# Minibinder mutations against a DUF4367 domain

A tyrosine on an exposed strand marks the site on this target, the DUF4367 domain-containing protein from Zhenpiania hominis. Beside it lies a sheet dotted with acidic and nonpolar side chains. All structures and binding outcomes here are predictions, with no affinity measurements behind them.

Target: LIQNVKHFFSENEPVVDENGVQSLVLTDWEDLSDGKEIAGTLYVPSYIPEGYEFQEATFDRIEEASTETSYHFSNGKKDLYVDIEVLLDDMNVYVSGDLFQSPFSEKEMYYAKYDDGSAVTYAEGDHNFSVVGYLSKEEGTRVIEGIVEQK

Starting 67-residue binder: MRRNLPLRIRIRLSSGAIVDARVTIRFLGNGEVYFTIALYRSDYSDDEIEEAIELARAAVDAVAALR

The two are predicted to dock like this:
Amino acid sequence: LIQNVKHFFSENEPVVDENGVQSLVLTDWEDLSDGKEIAGTLYVPSYIPEGYEFQEATFDRIEEASTETSYHFSNGKKDLYVDIEVLLDDMNVYVSGDLFQSPFSEKEMYYAKYDDGSAVTYAEGDHNFSVVGYLSKEEGTRVIEGIVEQK
Amino acid sequence: MRRNLPLRIRIRLSSGAIVDARVTIRFLGNGEVYFTIALYRSDYSDDEIEEAIELARAAVDAVAALR
Repeated sequence: LIQNVKHFFSENEPVVDENGVQSLVLTDWEDLSDGKEIAGTLYVPSYIPEGYEFQEATFDRIEEASTETSYHFSNGKKDLYVDIEVLLDDMNVYVSGDLFQSPFSEKEMYYAKYDDGSAVTYAEGDHNFSVVGYLSKEEGTRVIEGIVEQK
Repeated sequence: MRRNLPLRIRIRLSSGAIVDARVTIRFLGNGEVYFTIALYRSDYSDDEIEEAIELARAAVDAVAALR
């Protein structure tokens, strides 16, 4: 029990890049709480399609502008990214794509198909939630609907 | 370089209006990119937002071509 606390405190340190962006990369799901210092509010995907395994989470902060949390999953062939962006300066997020109604809630989302891959995005005010990879619109929507705030 | 690249851009709409925007370019790892756009606290019409997104696409494509 005590060793778990020591593990969390001893391994993960944020860095600041040449542009002043504070970031942290975590490769163990058990360490996700370390990202809260950078993100402020920790958002976590509670549903990921079967076969996809966590690879890493990246937390970035541009002081006074934004935070971004990016989760990377892989099923051995395809990548899946879950991105959460929170704006810290009086801005709204806008997204292009085909507008659709979530079949699971009252949310309106956007779907974009690329030459290789697709994205489902939900933007609400200064928050942006995106699922990027090779999921169907419905599965991507389920991932977004499962993003929860951890306290 | 990180997977996401923030850019600050100024977009001149066909109306002549100037929109200050922040674009986040997200790299998919297969050479493709997508982006989101953040606009400062102004009431833009849907047409203005759509035009800003279209113009931002050109900037994103140019940055992606350098990779």

The binder's third strand pairs with the target's backbone at N92 and Y94, while its second strand faces target E68, D83 and E85. Each mutant is compared with the baseline, the best design up to that point.

## 1. I53E

In this model, I53E appears to weaken binding, so it is dropped. I53, in the binder's helix, only grazes target S96, and the mutant cannot be placed reliably. So marginal a contact does not explain the loss.

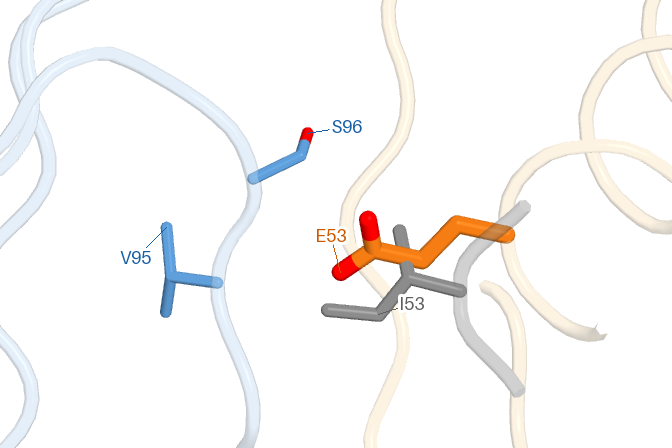
I53E near target V95 and S96, with the old side chain gray, the new one orange and target residues blue. Each close-up shows one of several predicted models, with close polar atoms joined by dashes; the description keeps to bonds found in a majority of the models.

## 2. I37V and L39F

The predicted binding call for I37V with L39F is essentially no change, and the baseline stays. Both third-strand positions keep their backbone hydrogen bonds to target Y94 and N92. F39 rests against Y94 as leucine does, though the shorter V37 loses its side-chain contact there. Binder R41 also loses its backbone bond to target D90.

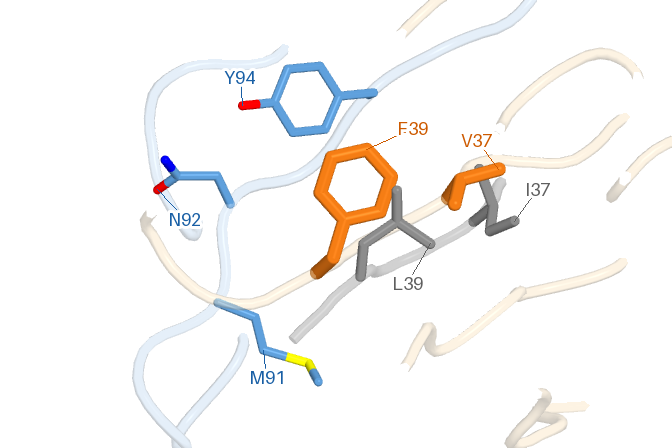
L39F and I37V beside target M91, N92 and Y94.

## 3. R22E

When introduced into the second strand, R22E impairs predicted binding and is discarded. R22 forms a salt bridge with target D89, hydrogen-bonds to the backbone of A65 and touches A65 and M91. The mutant has no dependable binding mode, plausibly because glutamate cannot replace arginine's polar interactions.

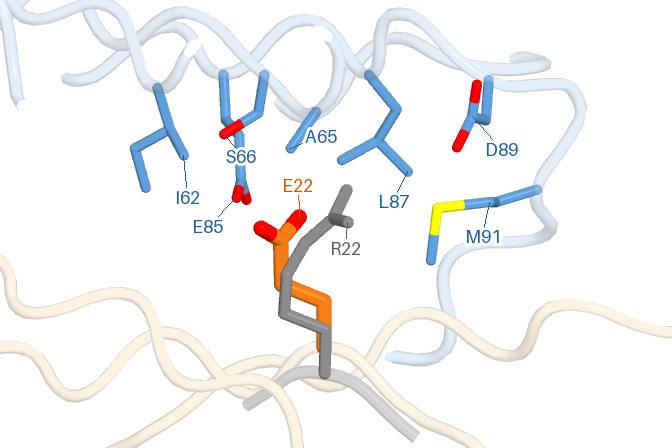
R22E among target A65, D89 and M91.

## 4. E32K

E32K is a predicted regression from the baseline and is not kept. Binder E32, on the third strand, hydrogen-bonds to the backbone of target D115 and D116. Its charge sits close to D115, which makes lysine look attractive, yet the mutant's placement is uncertain. The backbone bonds may matter more than the repulsion.

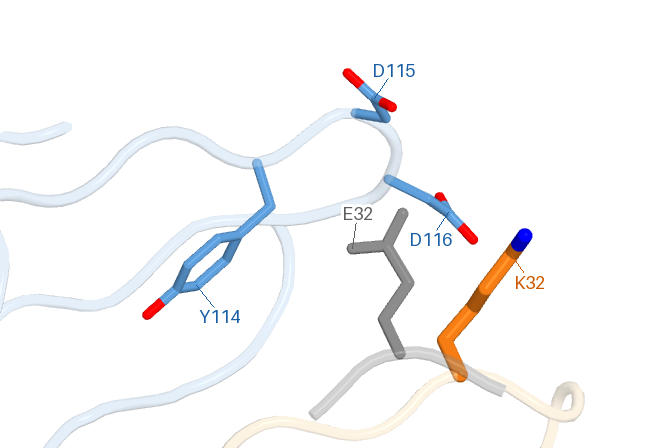
E32K beside target Y114, D115 and D116.

## 5. R3S

R3S appears to leave the modelled binder no better or worse, so the baseline stands. Serine gives up this loop arginine's salt bridge with target D83 and its contact with Y81. Binder R26 trades its bridge with target E68 for contacts with S70, Y81 and V132, which may compensate.

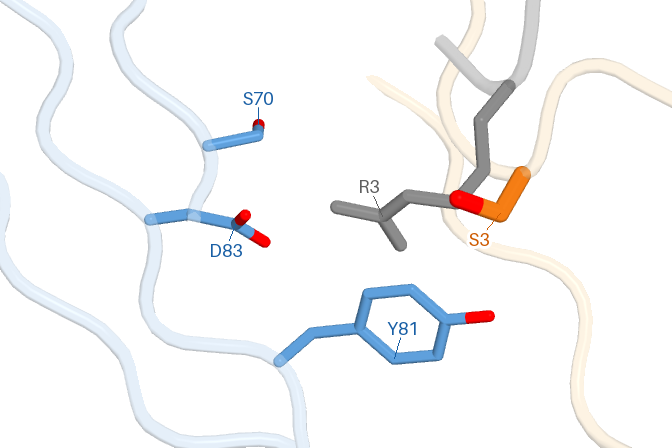
R3S near target S70, Y81 and D83.

## 6. R26D

The computed call for R26D is a large loss, and the mutation is dropped. From the binder's second strand, R26 makes salt bridges with target E68, D83 and E85. With aspartate, no convincing complex emerges, probably because this acidic cluster loses its positive partner.

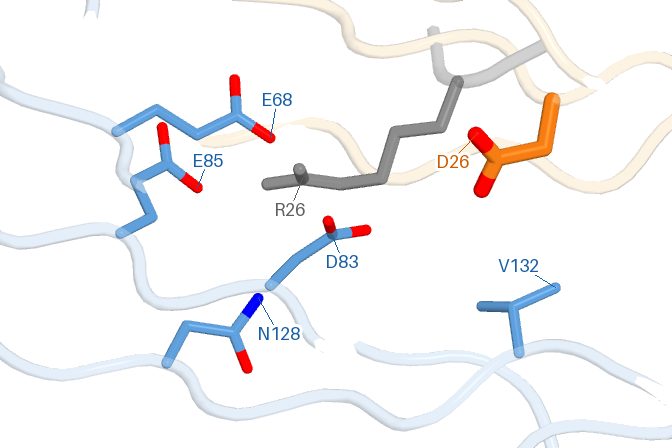
R26D facing target E68, D83 and E85.

## 7. R26Y and I49G

Introduced together, R26Y and I49G impair predicted binding, and neither is kept. Tyrosine cannot supply R26's salt bridges, while glycine removes the helix side chain that leans on target Y94. The mutant's position is unresolved, and either mutation could be responsible.

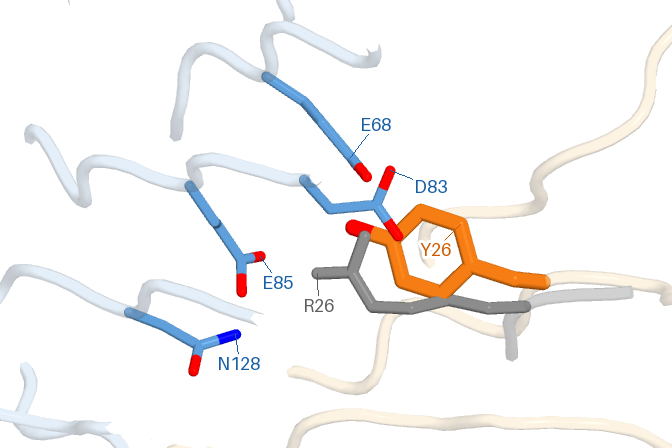
R26Y, laid onto the earlier design's pose, with target E68, D83 and E85.

## 8. I37M and Y40F

I37M with Y40F falls below the baseline in predicted binding and is set aside. On the binder's third strand, I37 lies against target Y94 and Y40 against M91. Methionine lacks isoleucine's strand-favoring branch and phenylalanine lacks tyrosine's hydroxyl, but with no trustworthy pose the cause remains open.

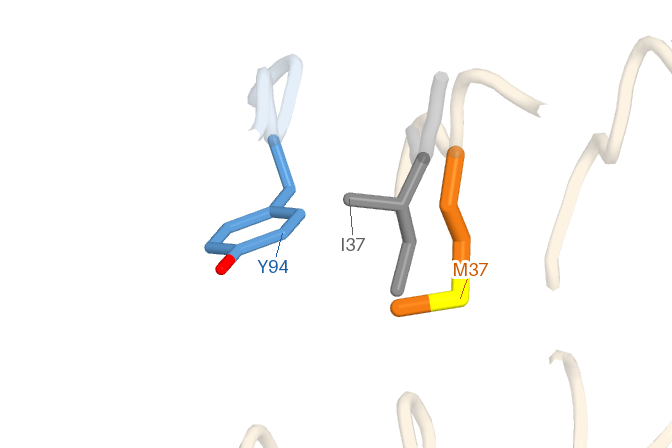
I37M beside target Y94.

## 9. P6R

In this model, P6R appears to strengthen binding, and the mutant becomes the baseline. Proline, on the binder's first strand, contacts only target I62. Arginine keeps that contact and adds salt bridges with D60 and E68. Its long side chain likely suits a spot where a nonpolar residue is flanked by acids.

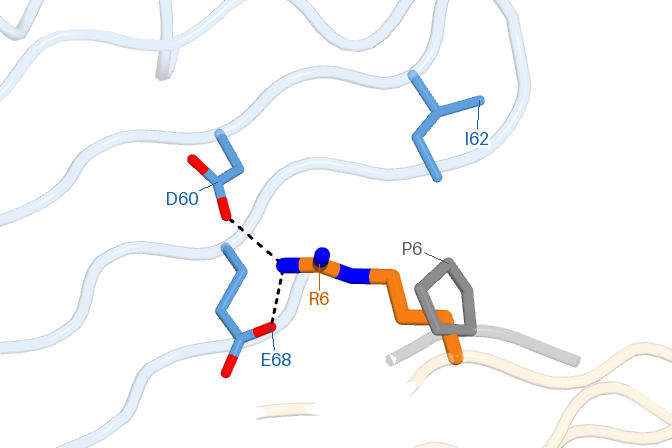
R6 replacing P6 beside target D60, I62 and E68.

## 10. R22Y

The predicted call for R22Y is a large loss, so R22 stays. The ring touches target I62, A65 and M91, but the D89 salt bridge and the bond to A65's backbone disappear. Binder N30 also loses its hydrogen bonds to target D116. As with glutamate, the missing polar interactions are a likely cause, and nonpolar contact does not seem to replace them.

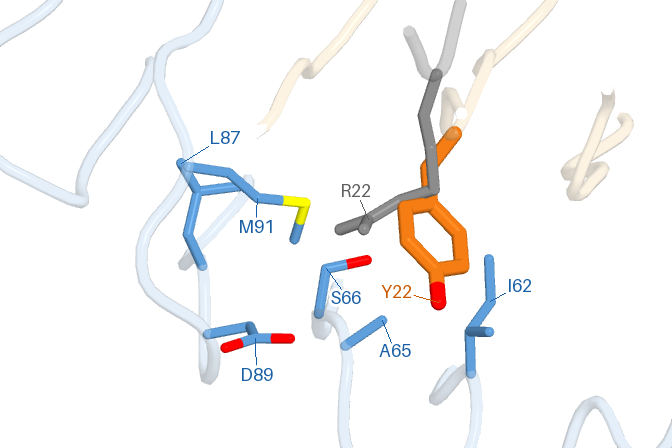
R22Y among target I62, A65, D89 and M91.

## 11. T24S and R26A

Introducing T24S with R26A sharply impairs predicted binding, and both are dropped. In the baseline's second strand, T24 hydrogen-bonds to target E85, and R26 pairs with E68 and D83. The mutant cannot be docked with confidence. Serine retains a hydroxyl whereas alanine loses the charge, making R26A the likelier cause, though it is not isolated.

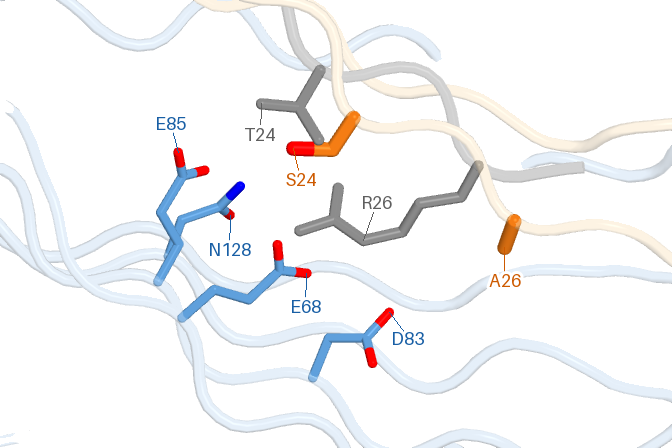
R26A and T24S facing target E68, D83 and E85.

## 12. Y34S

Y34S is a steep predicted regression and is not carried forward. Binder Y34, on the third strand, hydrogen-bonds to target T121 and S130 and lies against S130 and V132. No reliable arrangement emerges for the mutant. Serine has a hydroxyl too, but presumably lacks the reach and surface of the ring.

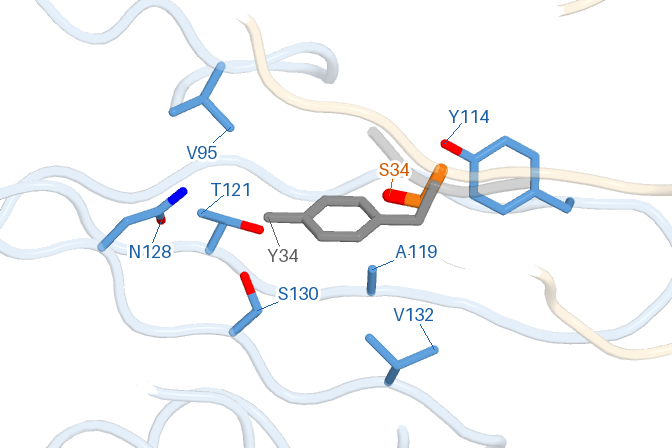
Y34S near target T121, S130 and V132.

## 13. L28E

L28E appears to leave the modelled binder much worse at binding, and it is discarded. L28, on the second strand, nestles against target Y114 and V132. The mutant's pose is uncertain, and a carboxylate is probably costly to bury against this nonpolar patch.

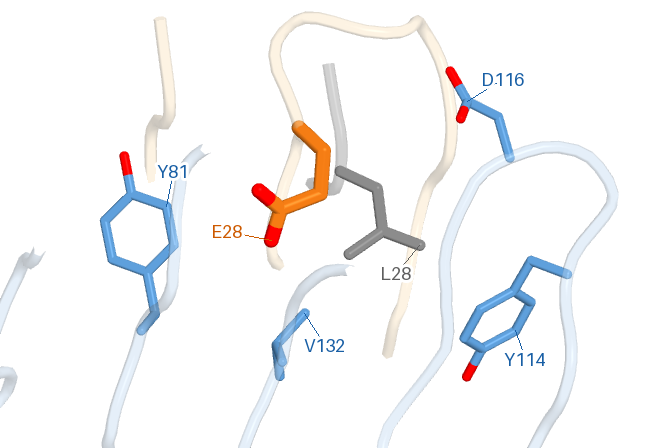
L28E near target Y114, D116 and V132.

## 14. R26K and F35V

The computed call for R26K with F35V is a large loss, leaving the baseline in place. Binder R26 bridges to target E68 and D83, while F35, on the third strand, has no lasting target contact. The mutant yields no credible complex. Lysine keeps the charge but may not span the acids as arginine does; alternatively, F35V may disturb the binder's fold.

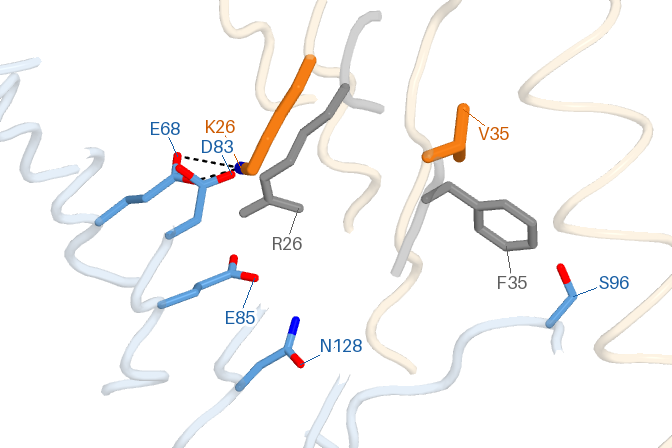
R26K and F35V with target E68, D83, E85 and S96.

## 15. R41K

When introduced into the loop after the third strand, R41K improves predicted binding and joins the baseline. Lysine keeps the backbone bond and salt bridge with target D90, still touches N92, and adds contact with M91. A snugger fit may help, although binder N30 loses its bonds to target D116, so the contacts explain the gain only partly.

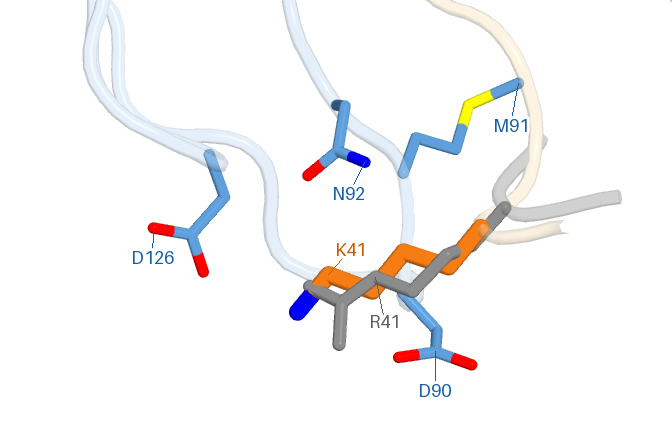
R41K beside target D90, M91 and N92.

## 16. L28I and A38K

L28I with A38K is a predicted improvement on the baseline, and both are kept. Binder I28 touches target V132 as well as Y114. On the third strand, K38 retains alanine's contacts with target L87 and M91, reaches V93 and forms a salt bridge with E85. Nearby, binder T24 gains a hydrogen bond to target E68 as N4 loses one. Both mutations plausibly suit their surroundings, but neither can be credited alone.

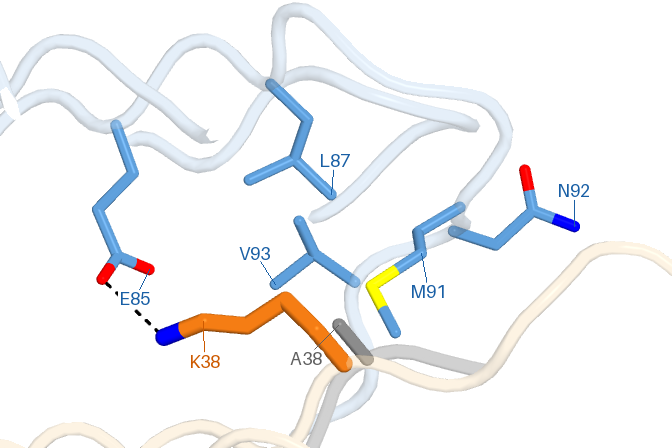
A38K among target E85, L87, M91 and V93.

## The resulting binder

The best design carries P6R, L28I, A38K and R41K. It is predicted to bind far better than the starting binder, with a confidently modelled interface.

Final sequence: MRRNLRLRIRIRLSSGAIVDARVTIRFIGNGEVYFTIKLYKSDYSDDEIEEAIELARAAVDAVAALR

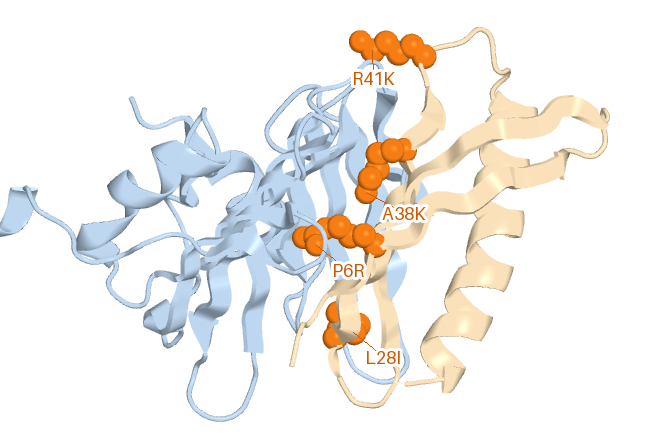
The final complex, with the target pale blue, the binder pale orange and side chains that differ from the start as orange spheres.

## What the target wants

The predictions favor long, positively charged binder side chains facing the target's acids: R6 at D60 and E68, R22 at D89, and R26 at E68, D83 and E85. K41 suits the target's D90 loop, and K38, introduced only alongside I28, reaches target E85.

Between these charges, the models favor leucine or isoleucine at binder position 28 against target Y114 and V132, and tyrosine at 34 near target S130 and V132. Binder residues 37, 39 and 41 pair with the target's backbone, while the nonpolar I37, L39 and I49 cover target Y94. Binder R3 appears dispensable.

The predictions argue against acids at binder positions 22, 26, 28 and 53, tyrosine at 22 and serine at 34. Positive charge is not favored everywhere: E32K lowers predicted binding despite neighboring target aspartates, so a charge reversal should be weighed against the hydrogen bonds it may remove.